# Nanobody mutations against a bacterial glutaredoxin domain-containing protein

The target is a glutaredoxin domain-containing protein from bacteria.

Target sequence: MTQPKQYIIYSTPTCGYCRLLKDWLTEQGVAFENVDVAMDPKRGQEMIQKTGQMGVPVSLITLADNREEIILGFDQRRIAALLGLPR

Starting nanobody, numbered sequentially along the chain: EVQLVESGGGLVRAGGSLRLSCAASLRSSSDRILIMGWFRQDPGKEREFVAAIFWSEGITSYPDSVKGRFTISKDNARNAVYLQMNNLKPEDTAVYYCAVSIFPSRGPLDELYWGQGTQVTVSS

A model of the two together, with the target as the first chain:
């Protein structure tokens, strides 16, 4: 596993794919910051400014080499490839 | 079903203005709009974010390419947003799509819904 410098998940409490993503990352031992964009519109603005996305979940991942990767939805295969996780 | 009805597109000369409108019809009284906004797409390209407004606090967001020229506003009673586009340039030519994000989410998928789009053409 390649540990990211930062992993931010933009989500809402009622989002099903957001729960699945967070559950899977927890199972893999990946630390992340959860941002509830319904309760924190300022962080929701941050999501849109940085990613151009209005839908959740959105992962904003800062890799060890400082590359930022933006992943829309629960794209398990792509996240696993970026972090060197098993499927 | 959530439906979005867009209007206001058309042909305008460079330097001109247009105002787009979009109204959302929600599935039920328990659905609430989280974010409503506009994207645009040229043929053969990806959709590009244009403007968004957070429904509860009215916080807006724009990319640098339109900041200062485009203004999004809302009408809570009509579940509608408007995009005032001023000082239009030929590069603003695109199909403009309204989008709405609904809270609370009711499924395993993203709760982002799209309109059918309205053409904006800016001539030199």
């Amino acid at each position: 596993m390649t540990q990211p410098k930062q992993y931010i998940i933009y989500s809402t409490p009622t989002c099903g794919y957001c729960r699945l993503l967070k559950d899977w990352l927890t199972e893999q031992g990946v630390a992340f910051e959860n941002v509830d964009v319904a309760m924190d519109p300022k962080r929701g603005q941050e999501m849109i400014q940085k990613t151009g996305q209005m839908g959740v979940p959105v992962s904003l991942i800062t890799l060890a080499d400082n590359r930022e990767e933006i992943i829309l939805g629960f794209d398990q295969r792509r996240i696993a490839a970026l972090l060197g996780l098993p499927r | 079903e959530v439906q979005l009805v867009e209007s206001g597109g058309g042909l305008v000369r460079a330097g001109g203005s247009l105002r787009l409108s979009c109204a959302a019809s929600l599935r039920s009284s328990s659905d609430r709009i989280l974010i409503m906004g506009w994207f645009r797409q040229d043929p053969g390209k990806e959709r590009e974010f244009v403007a968004a407004i957070f429904w509860s606090e009215g916080i807006t967001s724009y990319p640098d390419s339109v900041k200062g020229r485009f203004t999004i506003s809302k009408d809570n009673a009509r579940n509608a947003v408007y995009l005032q586009m001023n000082n239009l340039k030929p590069e603003d030519t695109a199909v403009y799509y309204c989008a709405v994000s609904i809270f609370p989410s009711r499924g395993p998928l993203d709760e982002l819904y799209w309109g059918q789009g309205t053409q904006v053409t800016v001539s030199s």

All structures and binding changes here come from a computer model's assessment of predicted interfaces, not from measurements.

1. I35V/F54E/S105R makes the modelled interface deteriorate sharply, and the mutant has no reliable pose. In the starting design, binder I35 in CDR1 packs against target I48 and M54, while F54 in CDR2 lies on the helical patch formed by target P41, G44, Q45 and I48. In CDR3, S105 touches target C15 and hydrogen bonds through its backbone to target T14. Valine shortens a hydrophobic contact, glutamate puts a charge on a largely nonpolar patch, and arginine adds bulk where serine fitted. Any of these could be responsible. The starting design remains the incumbent.

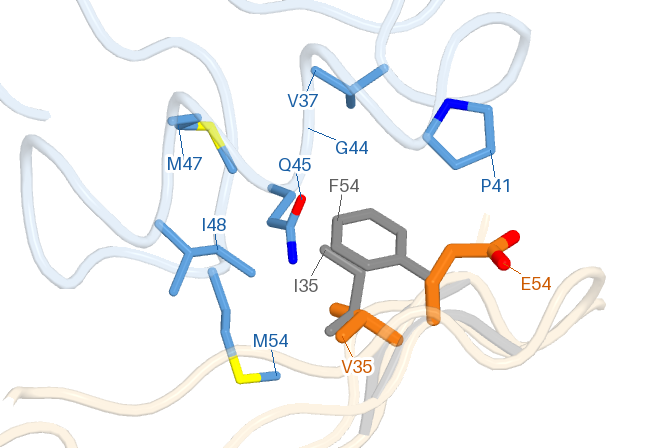
F54E and I35V are laid onto the starting pose near target P41, Q45, I48 and M54, with old side chains gray, new ones orange and target residues blue. In every panel, a dashed line is a polar contact in that particular model; only those that persist from model to model count as bonds in the text.

2. L109V is predicted to be tolerated, with no real gain or loss. Leucine at this CDR3 position has no consistent contact with the target, and valine only grazes target Y17. Elsewhere, binder F103 loses its packing against target T12. Exchanging one aliphatic side chain for another seems to matter little here, and the mutation is not kept.

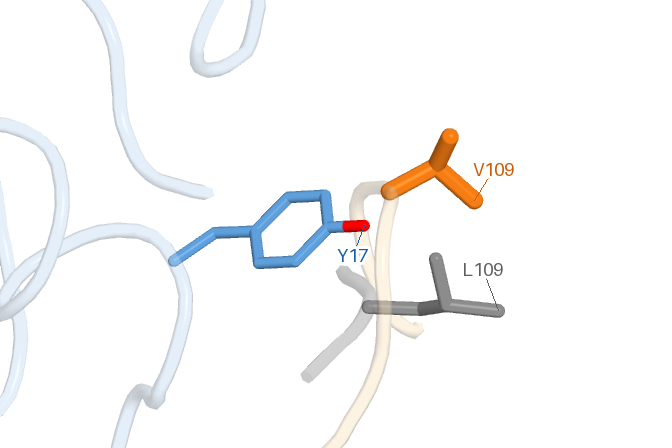
L109V is shown beside target Y17.

3. With I35L/F54L/F103N, the nanobody is expected to be a much weaker binder. No dependable pose emerges, so only the old contacts offer clues. Leucine keeps positions 35 and 54 hydrophobic, but it branches differently from isoleucine and lacks the flat ring that F54 spreads over the target helix. Asparagine replaces a CDR3 ring that packs on target T12, P13 and A38. Shape may matter as much as hydrophobicity, although the three effects cannot be separated. The incumbent stays.

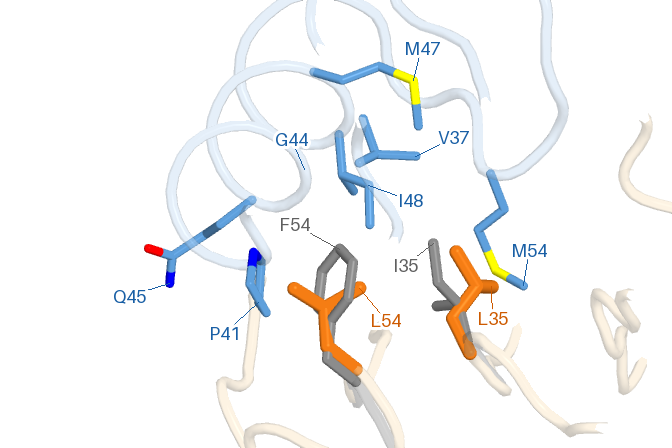
F54L and I35L are superimposed on the starting pose, with target P41, G44, Q45, I48 and M54 nearby.

4. L34F/G37E/A52F/F103L is predicted to be severely damaging, and the model cannot place it with confidence. In the incumbent, binder L34 packs on target V37 and A38. Binder G37 in CDR1 and A52 in CDR2 both sit at the edge of contact with target M54, and A52 also brushes target I48. Three of the mutations add bulk, so crowding is a plausible explanation, especially where glycine and alanine give way to large side chains. F103L also alters the packing on target T12, P13 and A38. None is carried forward.

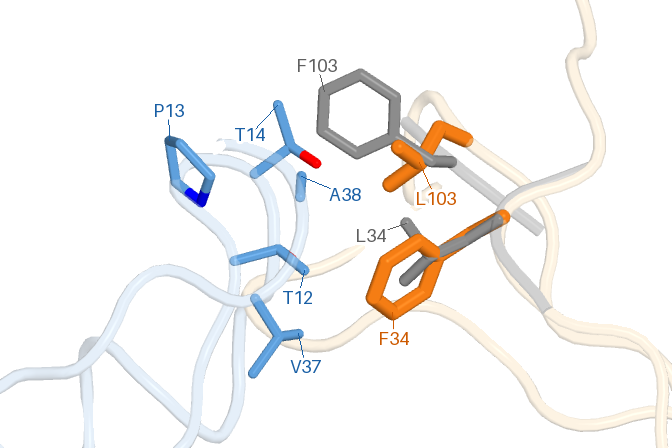
L34F and F103L are drawn on the starting pose among target T12, P13, T14, V37 and A38.

5. For L34V/G37Y/S56V, the modelled interface again deteriorates badly, leaving no trustworthy pose. Valine shortens the binder's reach from position 34 toward target V37 and A38, and S56V changes a CDR2 residue that only skims target P41. The largest change in size is G37Y, which puts an aromatic ring next to target M54 where there was no side chain. That makes it a suspect, though this mutant does not isolate it. The incumbent is unchanged.

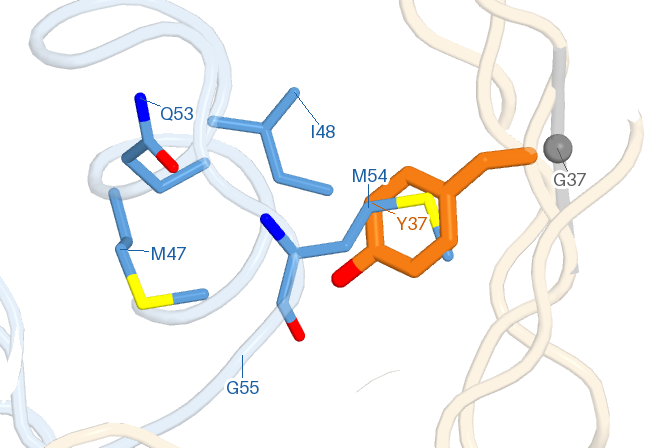
G37Y is overlaid on the starting pose near target M47, I48, Q53, M54 and G55.

6. G37L alone is expected to give a far weaker binder, with no convincing pose. Leucine would normally be a good partner for a methionine, and binder G37 makes only slight contact with target M54. However, binder I35, F39, A99 and L112 already pack around that methionine. The likely reading is that glycine leaves the room it needs, or that the nanobody's own structure cannot take a larger residue here. Glycine stays.

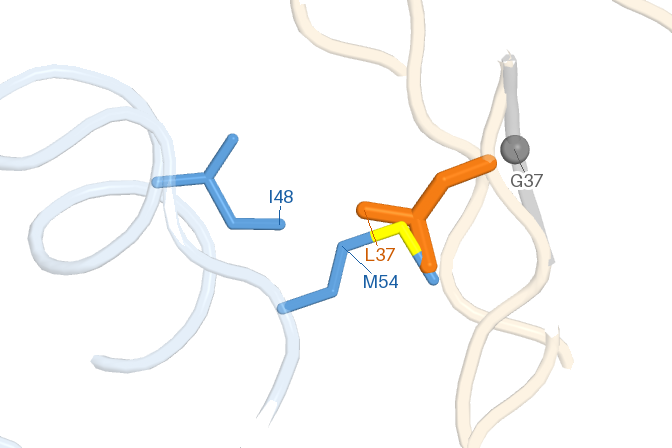
G37L is placed on the starting pose next to target I48 and M54.

7. I35V/F54I/S101P/P104A is predicted to be damaging, and its pose is uncertain. It trims binder I35 and removes the F54 ring, both of which pack on target I48. It also moves a proline within CDR3, adding one at 101, near target M54, and removing the one at 104 that rests on target T14. Proline restricts the backbone, so the loop may change shape. Positions 35 and 54 have now changed together in three unfavorable mutants, which does not tell us which is more sensitive. This set is dropped.

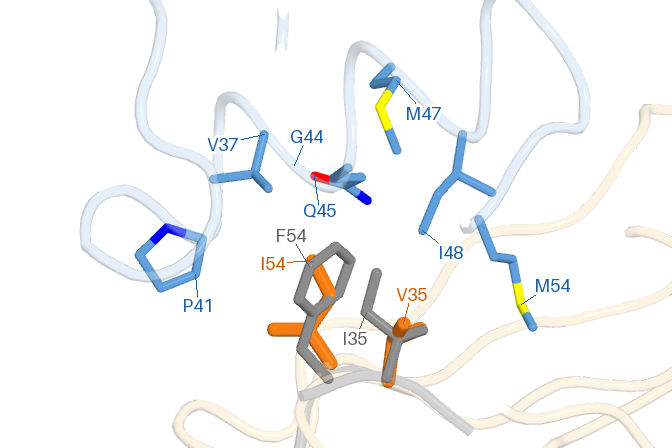
F54I and I35V are shown with target P41, G44, Q45, I48 and M54.

8. L109D improves the modelled interface. Where leucine has no steady partner, aspartate packs against target Y17. Since valine at this position makes no difference overall, the benefit may come from putting a short, charged group at a site that gains little from a hydrophobic one. Aspartate could also favor a different local shape of CDR3. As the only mutation, it gets the credit, and this mutant becomes the incumbent.

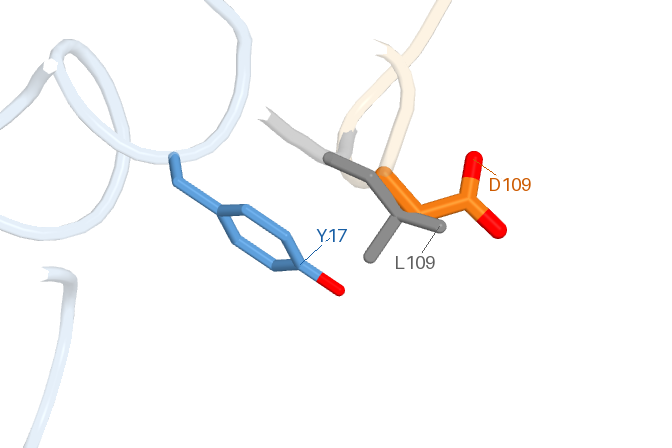
L109D is shown next to target Y17.

9. T60W/S61P/S105Q is expected to be a much weaker binder than the new incumbent, and no reliable pose is found. Binder T60 in CDR2 hydrogen bonds through its backbone to target Q45, and S61 lies lightly against target Q45, I48 and Q49. A bulky tryptophan followed by a proline, which has no backbone NH, could distort this stretch. S105Q meanwhile enlarges the residue whose backbone bonds to target T14. Backbone bonds can survive a change of side chain, but only if the chain stays in place. All three mutations are discarded.

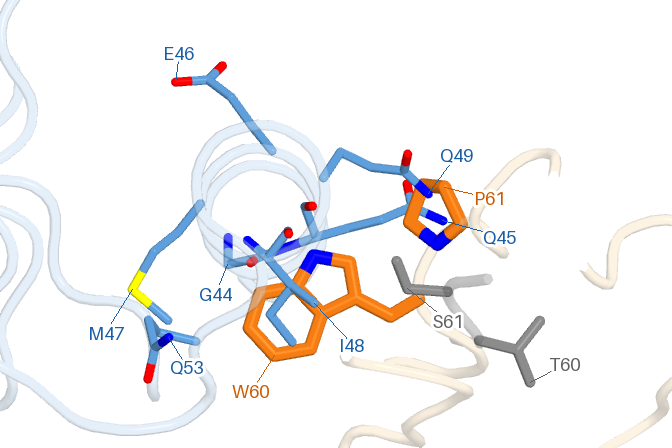
T60W and S61P are laid onto the incumbent's pose beside target Q45, I48 and Q49.

10. Under T60A/G107H/D109E/L112N, the modelled interface deteriorates. The pose shifts, and binder A60 only grazes target Q45, without the backbone hydrogen bond that T60 makes. Binder I59 loses its packing on target K42 and Q45, though S61 now packs on Q45. In CDR3, H107 reaches target Y17 where glycine only brushed target G16, but the longer E109 loses the aspartate's contact with Y17. N112 replaces a leucine that packs on target M54 with a polar group that hardly meets M54 or G55. The losses appear to outweigh the gains, so the incumbent holds.

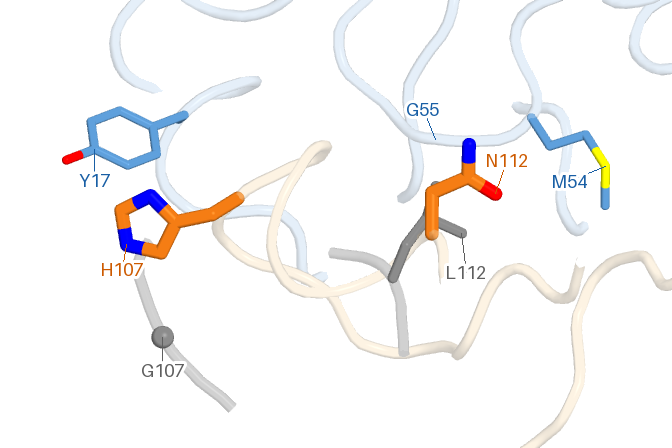
L112N and G107H are shown with target Y17, M54 and G55.

11. S101L/F103V/P104G is predicted to be advantageous. Binder L101 packs on target M54, which serine scarcely reached, and its nonpolar side chain suits the methionine. The other two mutations give up contact. V103 only skims target T12 and T14, where phenylalanine packed on T12 and A38, and G104 retains little of the proline's packing on T14. The backbone bond from binder S105 to target T14 also goes, as does binder I59's contact with target K42. Better cover for M54 or a more flexible CDR3 may explain the gain, but neither is tested alone. All three mutations enter the incumbent.

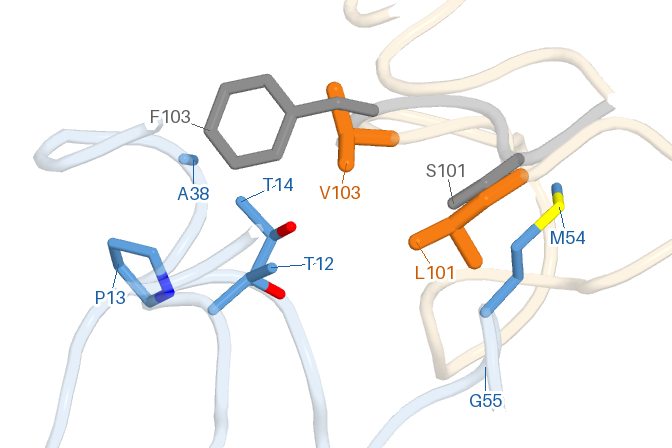
F103V and S101L are shown with target T12, P13, T14, A38, M54 and G55.

12. L34M/G37D/L112F is predicted to be highly damaging, with no pose that can be trusted. Methionine changes the binder's packing on target V37 and A38, and phenylalanine enlarges the side chain lying on target M54 and G55. Aspartate brings both bulk and charge to binder position 37, beside target M54. Given the result for G37L, G37D could be enough to explain the loss, so this mutant says little about the other two mutations. The incumbent stays.

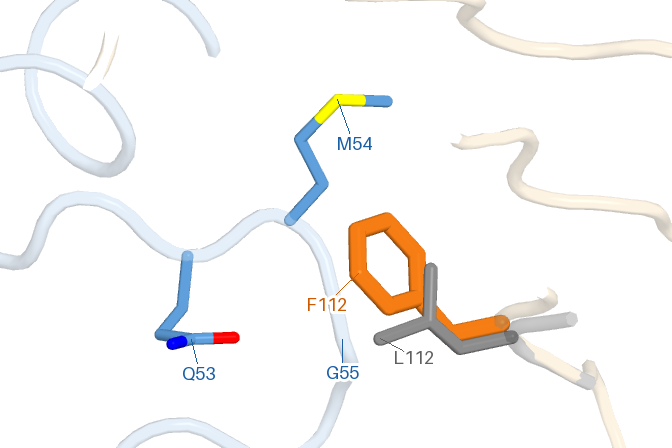
L112F is shown with target Q53, M54 and G55.

13. R32Y leaves the modelled interface about as good as before. Neither arginine nor tyrosine at this CDR1 position holds a contact with the target, which fits the indifference to losing a charge. Binder L112 stops packing on target G55, with no evident cost. The mutation is not adopted.

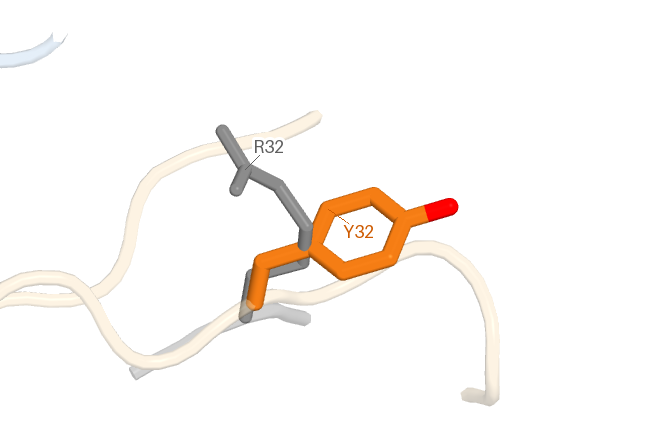
R32Y is shown with no target residue close enough to draw.

14. G37N makes for a far weaker predicted binder, which the model cannot dock with confidence. Like G37L, it is a single change to the glycine bordering target M54. A polar and a hydrophobic side chain are thus each damaging alone, and the mutants carrying glutamate, tyrosine or aspartate here also fare very poorly. A lack of space, or a structural need for glycine, fits all five better than polarity does. The incumbent keeps G37.

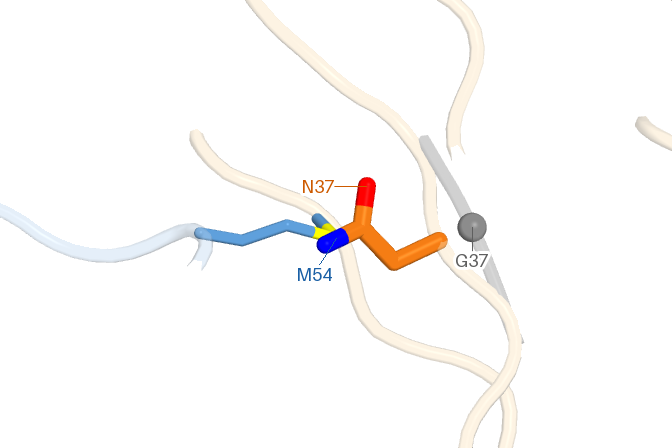
G37N is superimposed on the incumbent's pose beside target M54.

15. G104N is predicted to be tolerated, without improving on the incumbent. Asparagine, like glycine, makes only glancing contact with target T14. Unlike position 37, this CDR3 site evidently has room for a side chain, but the added amide finds no steady partner. Glycine is retained.

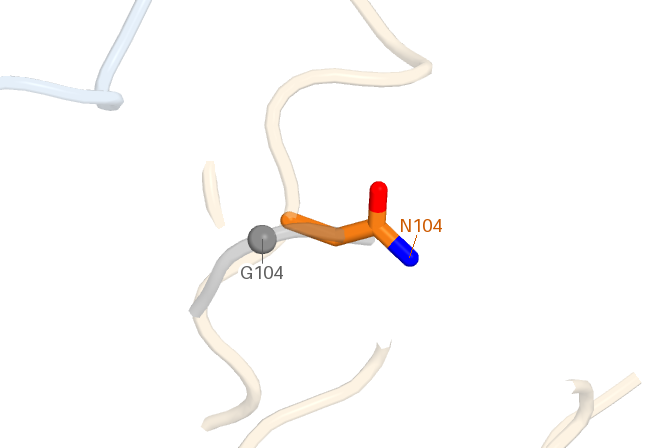
G104N is shown without any target residue in drawing range.

16. D31F/I102L/P108A/L112F is expected to be a stronger binder. Position 31 in CDR1 and position 102 in CDR3 have no steady target contact before or after. A108 brushes target T14, where proline brushed both T14 and G16. F112 packs on target M54 and G55 as leucine did, now with a broad ring that suits methionine and a flat glycine surface. The new contacts appear elsewhere: binder A52 packs on target M54, S61 packs on target I48, and D109 forms a salt bridge with target R19. The mutations may act by reseating the loops, though none can be credited alone. This also shows that F112 can be accommodated, strengthening the case against G37D in mutant 12. All four are kept.

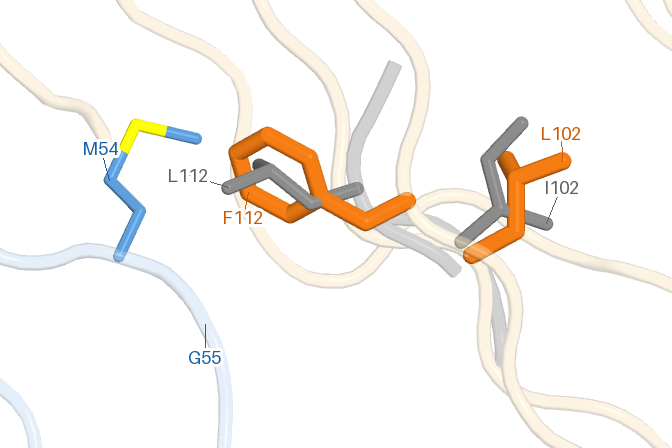
L112F and I102L are shown with target M54 and G55.

Mutant 16 is the best design overall. It carries D31F/S101L/I102L/F103V/P104G/P108A/L109D/L112F, has a confidently modelled interface, and is predicted to bind far better than the starting nanobody.

Final sequence: EVQLVESGGGLVRAGGSLRLSCAASLRSSSFRILIMGWFRQDPGKEREFVAAIFWSEGITSYPDSVKGRFTISKDNARNAVYLQMNNLKPEDTAVYYCAVLLVGSRGADDEFYWGQGTQVTVSS

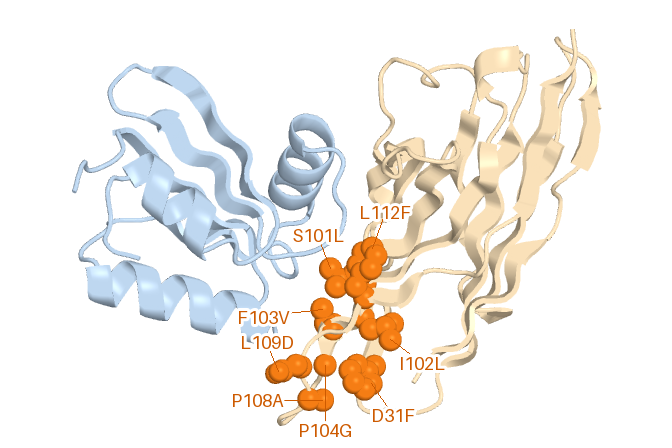
The whole final complex is shown with the target pale blue, the binder pale orange and the side chains that differ from the start as orange spheres.

The predictions favor a binder that surrounds target M54 with nonpolar side chains while leaving it room. In the final design, binder I35, F39, A52, A99 and F112 do this, with glycine at 37. Leucine at 101 belongs to a favorable set, although its packing on M54 is not among the final contacts. Along the target helix from P41 to Q49, the favored arrangement has aromatic F49 and F54 against target I48 and aliphatic I59 against target P41, K42 and Q45. Beside them, the backbones of binder T60 and Y62 bond to target Q45 and Q49, and the small, polar S61 also bonds to Q49. Binder L34 covers target A38.

Near the target's T12 to R19 stretch, the models favor short acidic side chains in CDR3. Binder D109 pairs with target R19, and the unmutated D110 hydrogen bonds to target T12 and T14 and packs on T14 and C15. The original F103 and P104 packing there appears dispensable.

The clearest thing to avoid is replacing binder G37. Changing I35 and F54 together, putting bulk or proline at 60 and 61, and making 112 polar are also disfavored, though that evidence comes only from combined mutations.